The target is a PilT protein domain protein from the archaeal group Methanomicrobia, and the sequence used may be just one domain of it. The binding site is mostly helical, with a cluster of aromatic side chains, a short loop and several charged residues.

Target sequence: MILLDTSCLIDFFRGSPEAYSCIKGRSYAVTAISCHEILAGVKRTKAKREEEFFRDFFKEVIVLEYTIEAAEESSSVSASLAALGKPVNALDILIAGTAISEGIRDIHISQFKGSGLKNCIHF

The starting design is a helical minibinder of 66 residues: MVEKIVKELKKKMKSMKEPLSAPYLLELLKIMEQLLEENPDVTEEEEKEVLREFFKAFNELRKKNQ

This is the structural model for those sequences.
Amino acid sequence: MILLDTSCLIDFFRGSPEAYSCIKGRSYAVTAISCHEILAGVKRTKAKREEEFFRDFFKEVIVLEYTIEAAEESSSVSASLAALGKPVNALDILIAGTAISEGIRDIHISQFKGSGLKNCIHF
Amino acid sequence: MVEKIVKELKKKMKSMKEPLSAPYLLELLKIMEQLLEENPDVTEEEEKEVLREFFKAFNELRKKNQ
Repeated sequence: MILLDTSCLIDFFRGSPEAYSCIKGRSYAVTAISCHEILAGVKRTKAKREEEFFRDFFKEVIVLEYTIEAAEESSSVSASLAALGKPVNALDILIAGTAISEGIRDIHISQFKGSGLKNCIHF
Repeated sequence: MVEKIVKELKKKMKSMKEPLSAPYLLELLKIMEQLLEENPDVTEEEEKEVLREFFKAFNELRKKNQ
């Protein structure tokens, strides 16, 4: 199973072969944090048809919740990145923590490429 | 071979009820994977071209929803 971050999910809908290759023939998941990011964007532009499209998509795929276990993991990631002086988008840290708490090893989070995170970064 | 697969996907896409929905996208992707498996001579680069042409057509039709 691979977890897709928000940017990978957006690239997938734009027809990126690279994004598609991450999920081809595999189980994949997204997070409620990515749902928030996408839906907030389409609600901001008042794109009602786009909002309905993505709501339907989120009903068809595995959407992982942000739990207390995810918060334990994401707080550790946040502290480690701060110690390294590496600024990373806060929501991407929450996504990473969610994936780690679920035991997902394959994570596509572009901002973590080269960050030194151990088991779960896939670019 | 790319043109044949893309034409078949476009034909299926146009037979679907508008507005094109996310479940329709997921169904079309399964059909595309089956067509690619049925044509093992398709190269990785040709597969990428099928993907690009498919998504271009799907997104154009989805955004024209009038």

All structures and outcomes here are computed predictions, and none has been checked by experiment. Each mutant is built on the running best, initially the starting design, and compared with it. Mutations are always in the binder, and target residues are identified as such.

## Mutant 1: A22W/P23H/F55N

In binder helix 2, Ala22 rests against target Phe53, Asp56 and Phe57, and Pro23 against target Glu60. In helix 3, Phe55 covers target Phe12, Phe13 and Gly15.

The mutant ranks far worse, and no reliable complex is predicted. Tryptophan may overfill the alanine's space, while asparagine offers little to an aromatic patch, but the three effects cannot be separated.

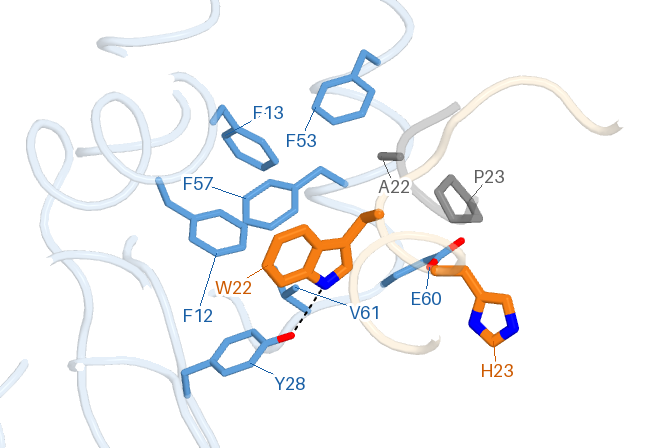
A22W and P23H near target Phe53, Phe57 and Glu60, with old side chains gray, new ones orange and target residues blue. The close-ups each come from a single predicted structure, whose polar contacts are dashed; the text follows the consensus of the predictions, so the two can differ.

## Mutant 2: E47L/F55A

Binder Glu47, in helix 3, forms a salt bridge with target Lys24. It becomes leucine, while Phe55 gives up the ring that meets target Phe12, Phe13 and Gly15.

The pair is predicted to be very harmful. The binder cannot be placed with confidence, plausibly because a charge pair and a hydrophobic contact disappear together.

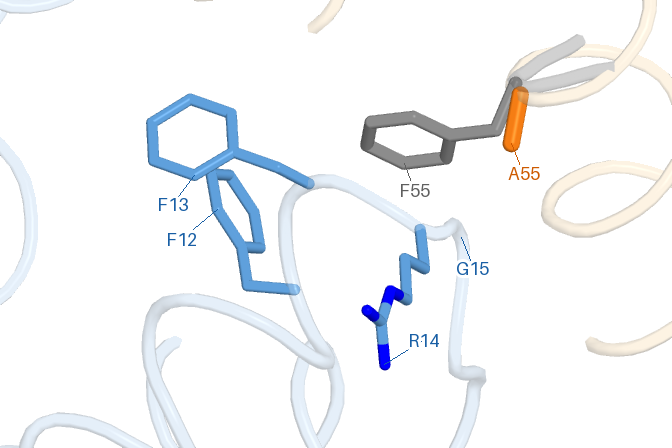
F55A, overlaid on the earlier design's pose, with target Phe12, Phe13, Arg14 and Gly15.

## Mutant 3: K48G/L51F/K63A

Along binder helix 3, Lys48 contacts target Pro17, Leu51 contacts target Pro17 and Tyr20, and Lys63 grazes target Glu50.

This mutant ranks better and becomes the running best, with all three mutations carried forward. Phe51 spreads across target Phe12, Gly15, Ser16 and Tyr20, while Gly48 makes faint contact and Ala63 no lasting one. Binder Glu44 gains a salt bridge to target Lys24, and binder Glu33 loses its hydrogen bond to target Tyr20. A ring joining two target aromatics is the likeliest benefit, although L51F is not tested alone.

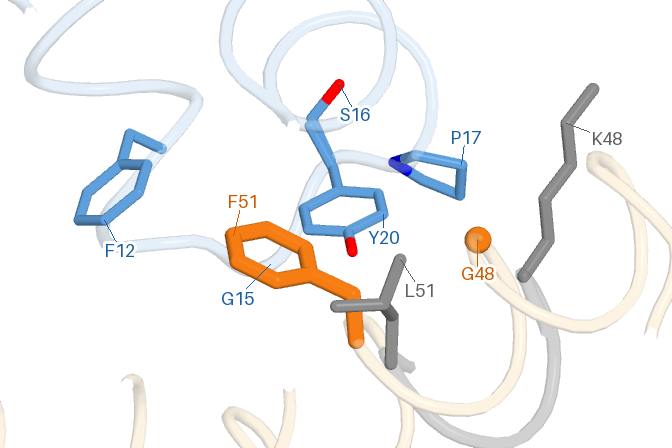
L51F and K48G with target Phe12, Gly15, Ser16, Pro17 and Tyr20.

## Mutant 4: F51H/F55V

Both binder phenylalanines lie against target Phe12 and Gly15, with Phe51 also reaching target Ser16 and Tyr20, and Phe55 target Phe13.

The result ranks far worse. His51 hydrogen-bonds to the backbone of target Phe12 but loses target Ser16, and Val55 meets target Phe13, Arg14 and Gly15. The hydrogen bond may not repay the cost of removing water from a polar ring.

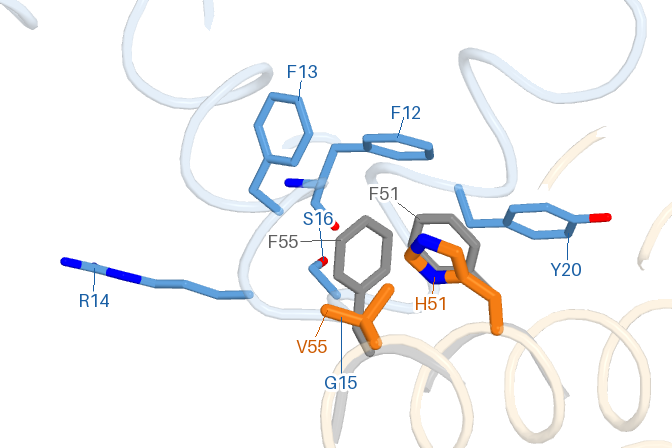
F51H and F55V with target Phe12 through Ser16 and Tyr20.

## Mutant 5: L29F/R52K

Binder Leu29, in helix 2, touches target Phe12, and Arg52, in helix 3, leans on target Pro17.

The changes are predicted to be harmless but bring no gain, so neither is kept. Phe29 adds contact with target Tyr20, whereas Lys52 only brushes target Gly15 and Pro17. Small gains and losses may cancel.

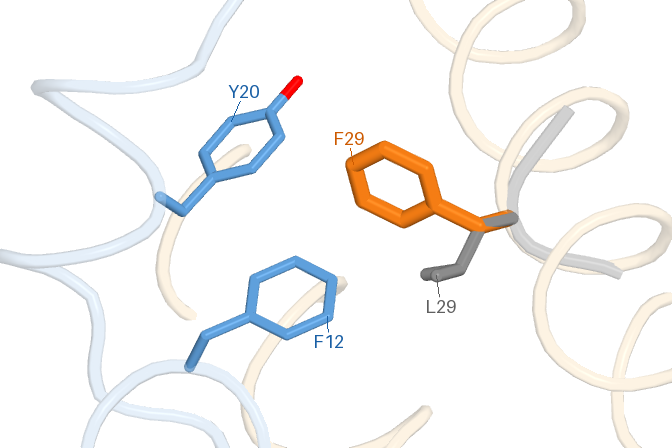
L29F with target Phe12 and Tyr20.

## Mutant 6: P23K/N59M/Q66M

Binder Pro23 contacts target Glu60, Asn59 in helix 3 hydrogen-bonds to the backbone of target Phe13, and the terminal Gln66 grazes target Arg49.

This combination ranks far worse. Lys23 touches target Glu60 without forming a salt bridge, and Met66 settles against target Arg49. Met59 cannot replace the asparagine's hydrogen bond, a plausible cause, though the bridge from binder Glu44 to target Lys24 also goes.

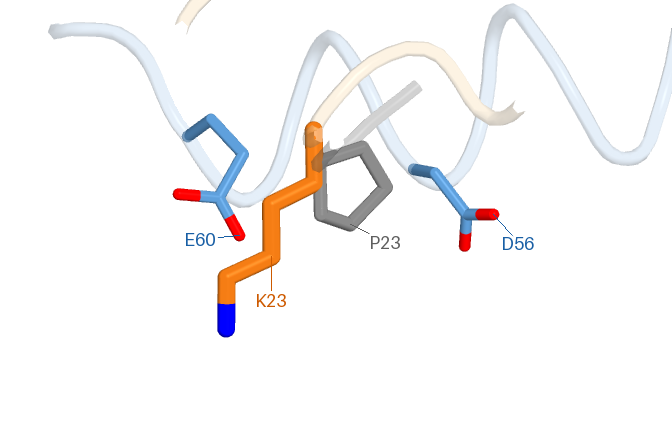
P23K with target Asp56 and Glu60.

## Mutant 7: S15A/F55V

Binder Ser15, in helix 1, has no stable contact with the target, while Phe55 covers target Phe12, Phe13 and Gly15.

The pair is predicted to be helpful, and both mutations join the running best. Val55 sits against target Arg14 and Gly15, and Ala15 stays out of the interface. A compact hydrophobic group may suit this spot, or alanine may stabilize helix 1. Since mutant 4 also carries F55V, its decline now points to F51H.

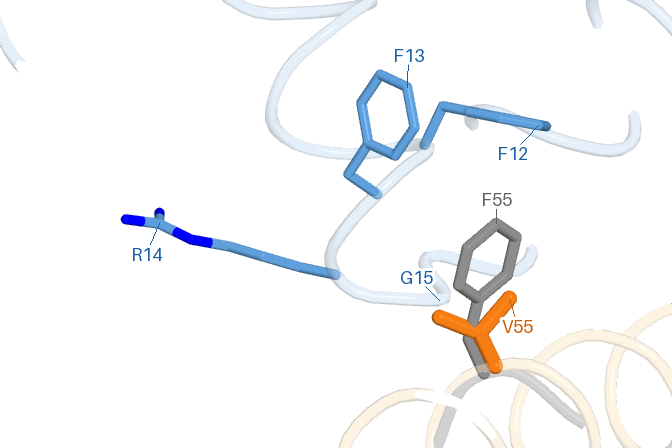
F55V with target Phe12, Phe13, Arg14 and Gly15.

## Mutant 8: A22I/G48A/F58Y

Three binder residues grow: Ala22 against target Phe53, Asp56 and Phe57, Gly48 beside target Pro17, and Phe58, in helix 3, against target Phe53.

The mutant ranks far worse. Ile22 adds target Glu60 to its contacts, and the other two keep their partners. Elsewhere, binder Leu26 loses target Phe57, Phe51 loses target Ser16, and Glu44 loses its bridge to target Lys24. Extra bulk may push the binder out of alignment.

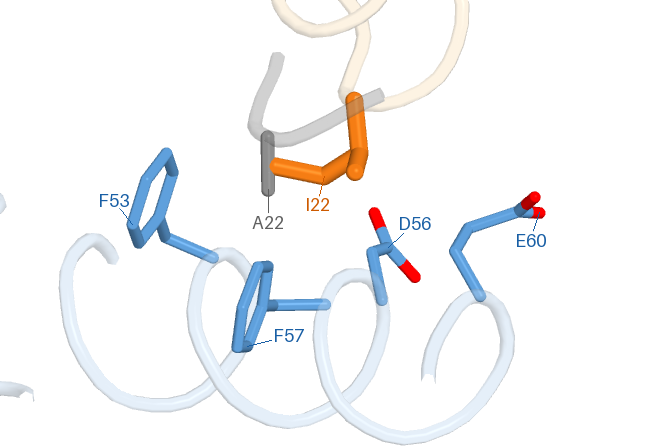
A22I with target Phe53, Asp56, Phe57 and Glu60.

## Mutant 9: P23W/L26M

In helix 2 of the running best, Pro23 meets target Asp56 and Glu60, and Leu26 meets target Phe57 and Glu60.

Replacing them is predicted to be harmful. Trp23 retains only target Glu60, and Met26 merely skims target Tyr28 and Phe57. The original shapes appear to fit more closely than these longer side chains.

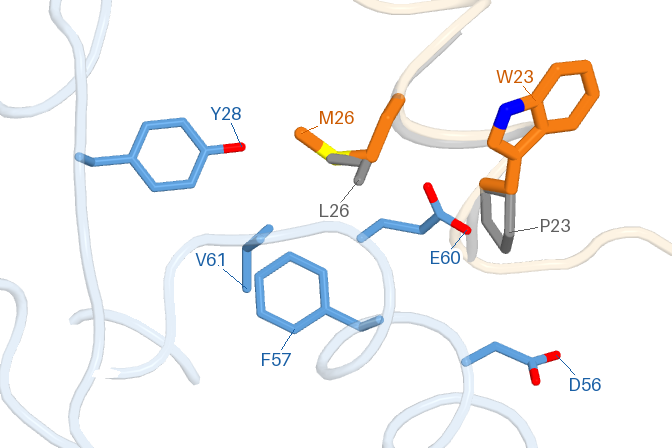
L26M and P23W with target Tyr28, Asp56, Phe57 and Glu60.

## Mutant 10: L20M/E27R/F54L

Binder Leu20, in a loop, lightly touches target Phe53. Glu27 in helix 2 and Phe54 in helix 3 have no persistent partners on the target.

The ranking is essentially unchanged, and the running best stands. The new residues remain peripheral, which probably explains the tolerance, although binder Ala22 loses contact with target Asp56.

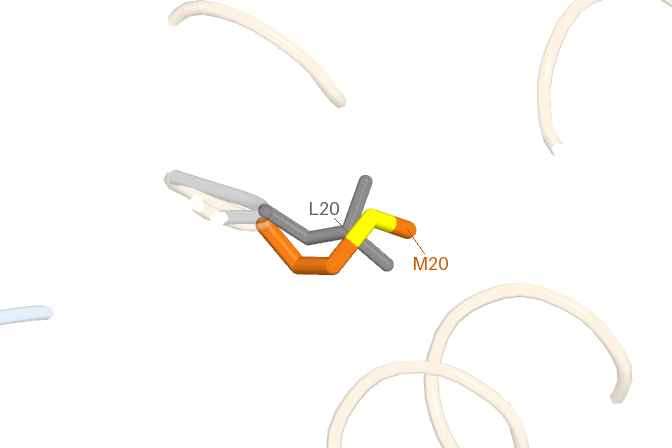
L20M, with no target residue near enough to be drawn.

## Mutant 11: L29F/E47A/G48D

Binder Leu29 now contacts target Phe12 and Tyr20, Glu47 pairs with target Lys24, and Gly48 grazes target Pro17.

Together the mutations are predicted to be very harmful. Phe29 extends to target Ile23, Ala47 loses the salt bridge, and Asp48 presses against target Pro17. Because L29F is tolerated in mutant 5, suspicion falls on the missing charge pair or on a carboxylate placed against nonpolar proline.

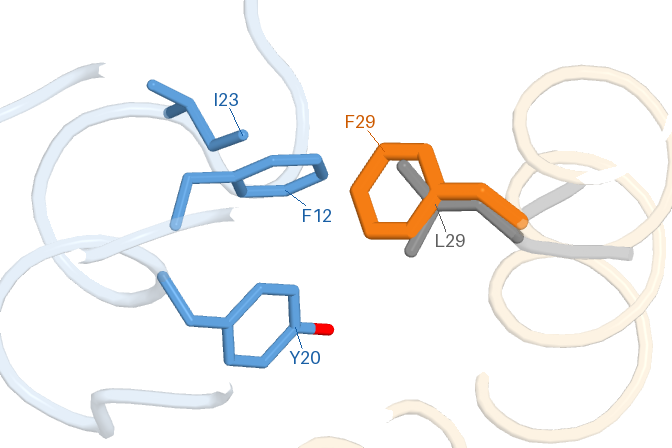
L29F with target Phe12, Tyr20 and Ile23.

## Mutant 12: F51W/R52I/R62E

Binder Phe51 spans target Phe12, Gly15, Ser16 and Tyr20, and Arg52 brushes target Gly15 and Pro17. Further along helix 3, Arg62 forms a salt bridge with target Glu50 and lies on target Phe53, close to the like-charged target Arg49.

This mutant ranks far worse and yields no dependable binding geometry. Glu62 would be expected to repel target Glu50, and tryptophan may be too large for position 51.

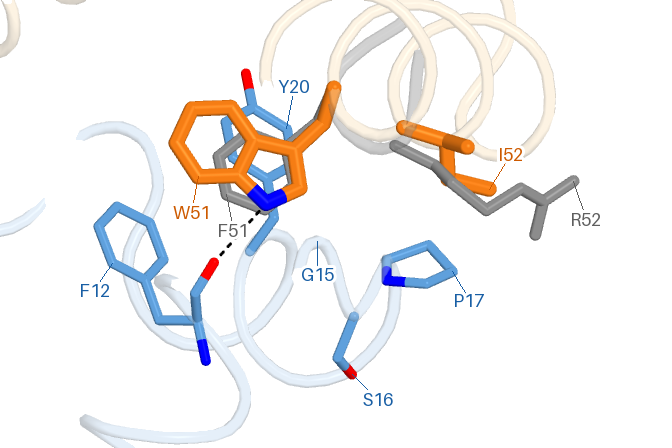
F51W and R52I with target Phe12, Gly15, Ser16, Pro17 and Tyr20.

## Mutant 13: L25P/F51H

Binder Leu25, in helix 2, rests on target Phe13, while Phe51 occupies the patch around target Phe12 and Tyr20.

The predicted harm is large, and the binder's placement becomes uncertain. Proline lacks the backbone amide hydrogen that a helix uses, so it may distort helix 2. His51 is already suspect from mutant 4.

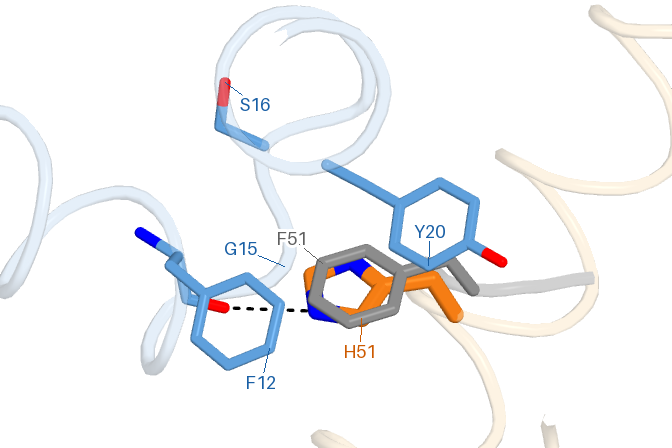
F51H with target Phe12, Gly15, Ser16 and Tyr20.

## Mutant 14: F51M/R62G

Here the binder exchanges its ring against target Phe12 and Tyr20 for a flexible chain, and loses the arginine that engages target Glu50 and Phe53.

The design ranks far worse, with no trustworthy model of the complex. Two anchors on helix 3 are probably weakened at once, so methionine cannot be judged separately.

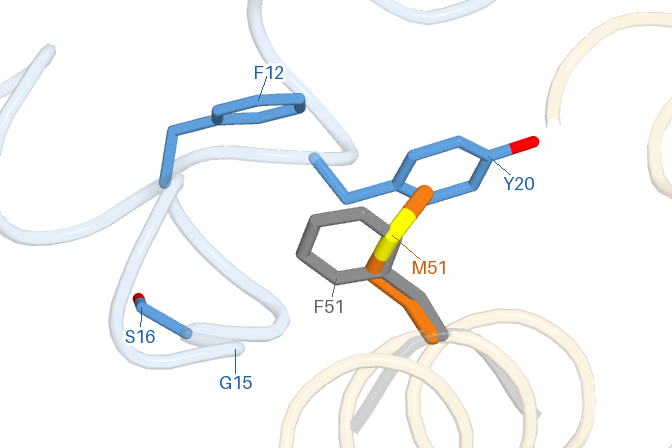
F51M, overlaid on the earlier design's pose, with target Phe12, Gly15, Ser16 and Tyr20.

## Mutant 15: R62G/A63V

Binder Arg62, the partner of target Glu50 and Phe53, again becomes glycine. Its neighbor Ala63 has only marginal contact with target Arg49.

This pair is predicted to be very harmful. Gly62 makes a backbone hydrogen bond to target Arg49, but the salt bridge and packing vanish, as does the bond from binder Asn59 to target Phe13. Val63 remains marginal, so the arginine's removal is the likelier cause, perhaps compounded by glycine loosening the helix.

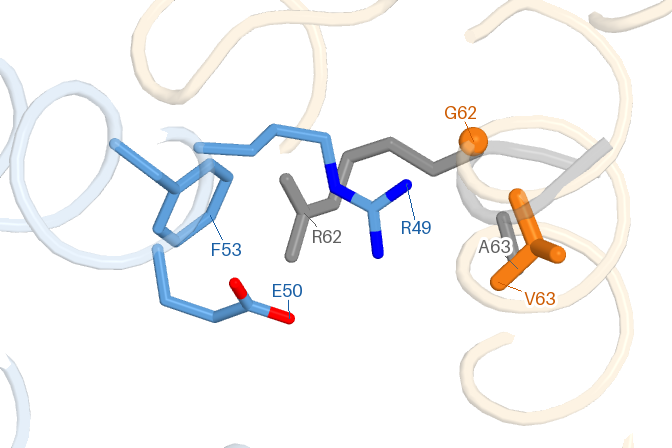
R62G and A63V with target Arg49, Glu50 and Phe53.

## Mutant 16: L26Q/R62Y

Binder Leu26, against target Phe57 and Glu60, turns polar, and Arg62, against target Glu50 and Phe53, turns aromatic.

The mutant ranks far worse. Gln26 makes only glancing contacts. Tyr62 keeps target Phe53 and hydrogen-bonds to target Arg49, yet offers no charge to target Glu50. Both the lost salt bridge and the looser hydrophobic packing may contribute.

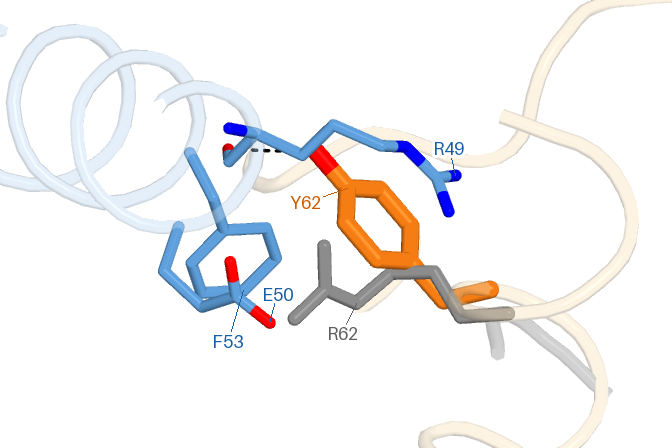
R62Y with target Arg49, Glu50 and Phe53.

## Mutant 17: K14L/N65E

Binder Lys14, in helix 1, makes no lasting target contact, and Asn65, in the terminal loop, just reaches target Arg49.

The design ranks better and becomes the running best, retaining both mutations. Glu65 forms a salt bridge with target Arg49, while Leu14 stays off the interface. The new charge pair is the natural explanation, though an effect of leucine on the binder's fold cannot be excluded.

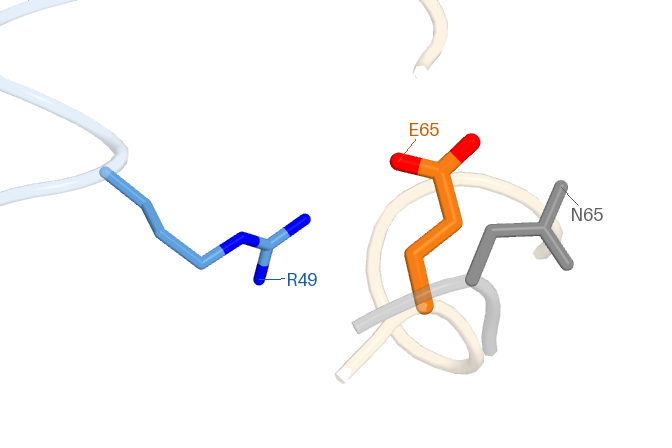
N65E with target Arg49.

## Mutant 18: V55L/F58Y

Binder Val55 sits against target Arg14 and Gly15, and Phe58 against target Phe53.

Although conservative, these changes are predicted to be harmful. Leu55 trades target Arg14 for target Phe13, and Tyr58 keeps only a light touch on target Phe53. The added hydroxyl may disturb the aromatic packing, but neither this mutant nor mutant 8 isolates it.

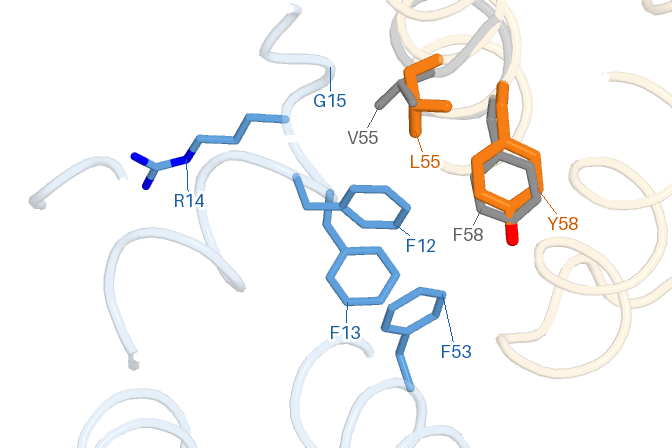
V55L and F58Y with target Phe12 through Gly15 and Phe53.

## Mutant 19: A22L/V55S/F58I

Binder Ala22 fits against target Phe53, Asp56 and Phe57, Val55 against target Arg14 and Gly15, and Phe58 against target Phe53.

The mutant ranks far worse, and no convincing complex emerges. Crowding at position 22, polarity at 55 and the missing ring at 58 are all possible causes, with no contacts available to distinguish them.

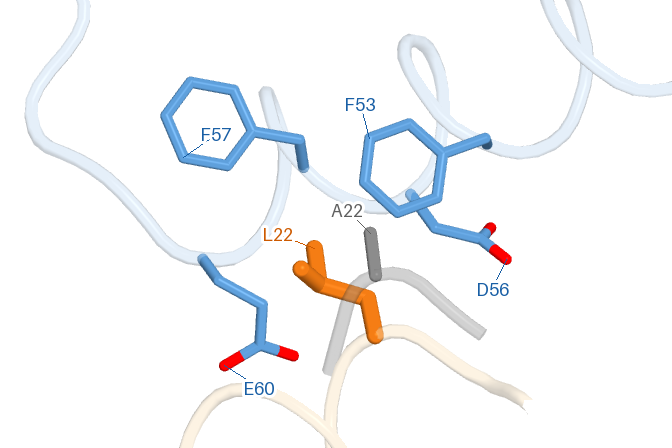
A22L with target Phe53, Asp56, Phe57 and Glu60.

## What the predictions favor

The overall best is mutant 17, which carries K14L/S15A/K48G/L51F/F55V/K63A/N65E. It ranks far better than the starting design, and its interface is predicted with confidence.

Final sequence: MVEKIVKELKKKMLAMKEPLSAPYLLELLKIMEQLLEENPDVTEEEEGEVFREFVKAFNELRAKEQ

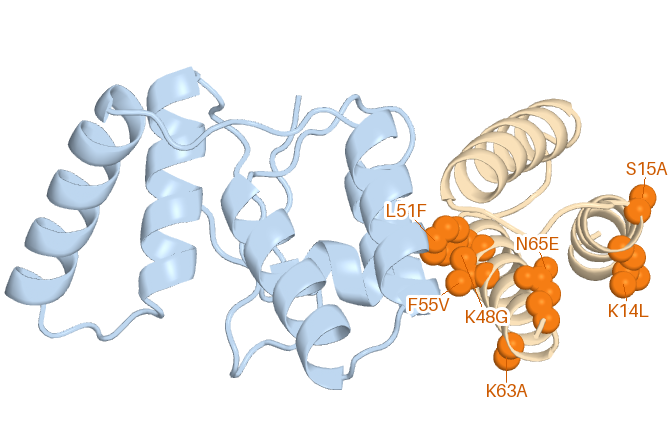
The final complex, with the target pale blue, the binder pale orange and side chains that differ from the start as orange spheres.

The predictions favor a closely fitted hydrophobic center, though each preference is inferred from mutations made in groups. On binder helix 3, this means phenylalanine at 51 against target Phe12 and Tyr20, compact valine at 55 against target Arg14 and Gly15, and phenylalanine at 58 against target Phe53. On helix 2, it means small Ala22 and Pro23, with Leu25, Leu26, Leu29 and Met32 covering the target's aromatic rings.

Around that center, they favor matched polar partners: binder Glu47 for target Lys24, Asn59 for the backbone of target Phe13, Arg62 for target Glu50, and Glu65 for target Arg49.

Designs rank worse when they include bulk at binder positions 22 or 23, proline at 25, polar residues at 26, 51 or 55, or replacements for Phe51, Phe58 or the polar partners at 47, 59 and 62. Positions away from the interface appear more forgiving.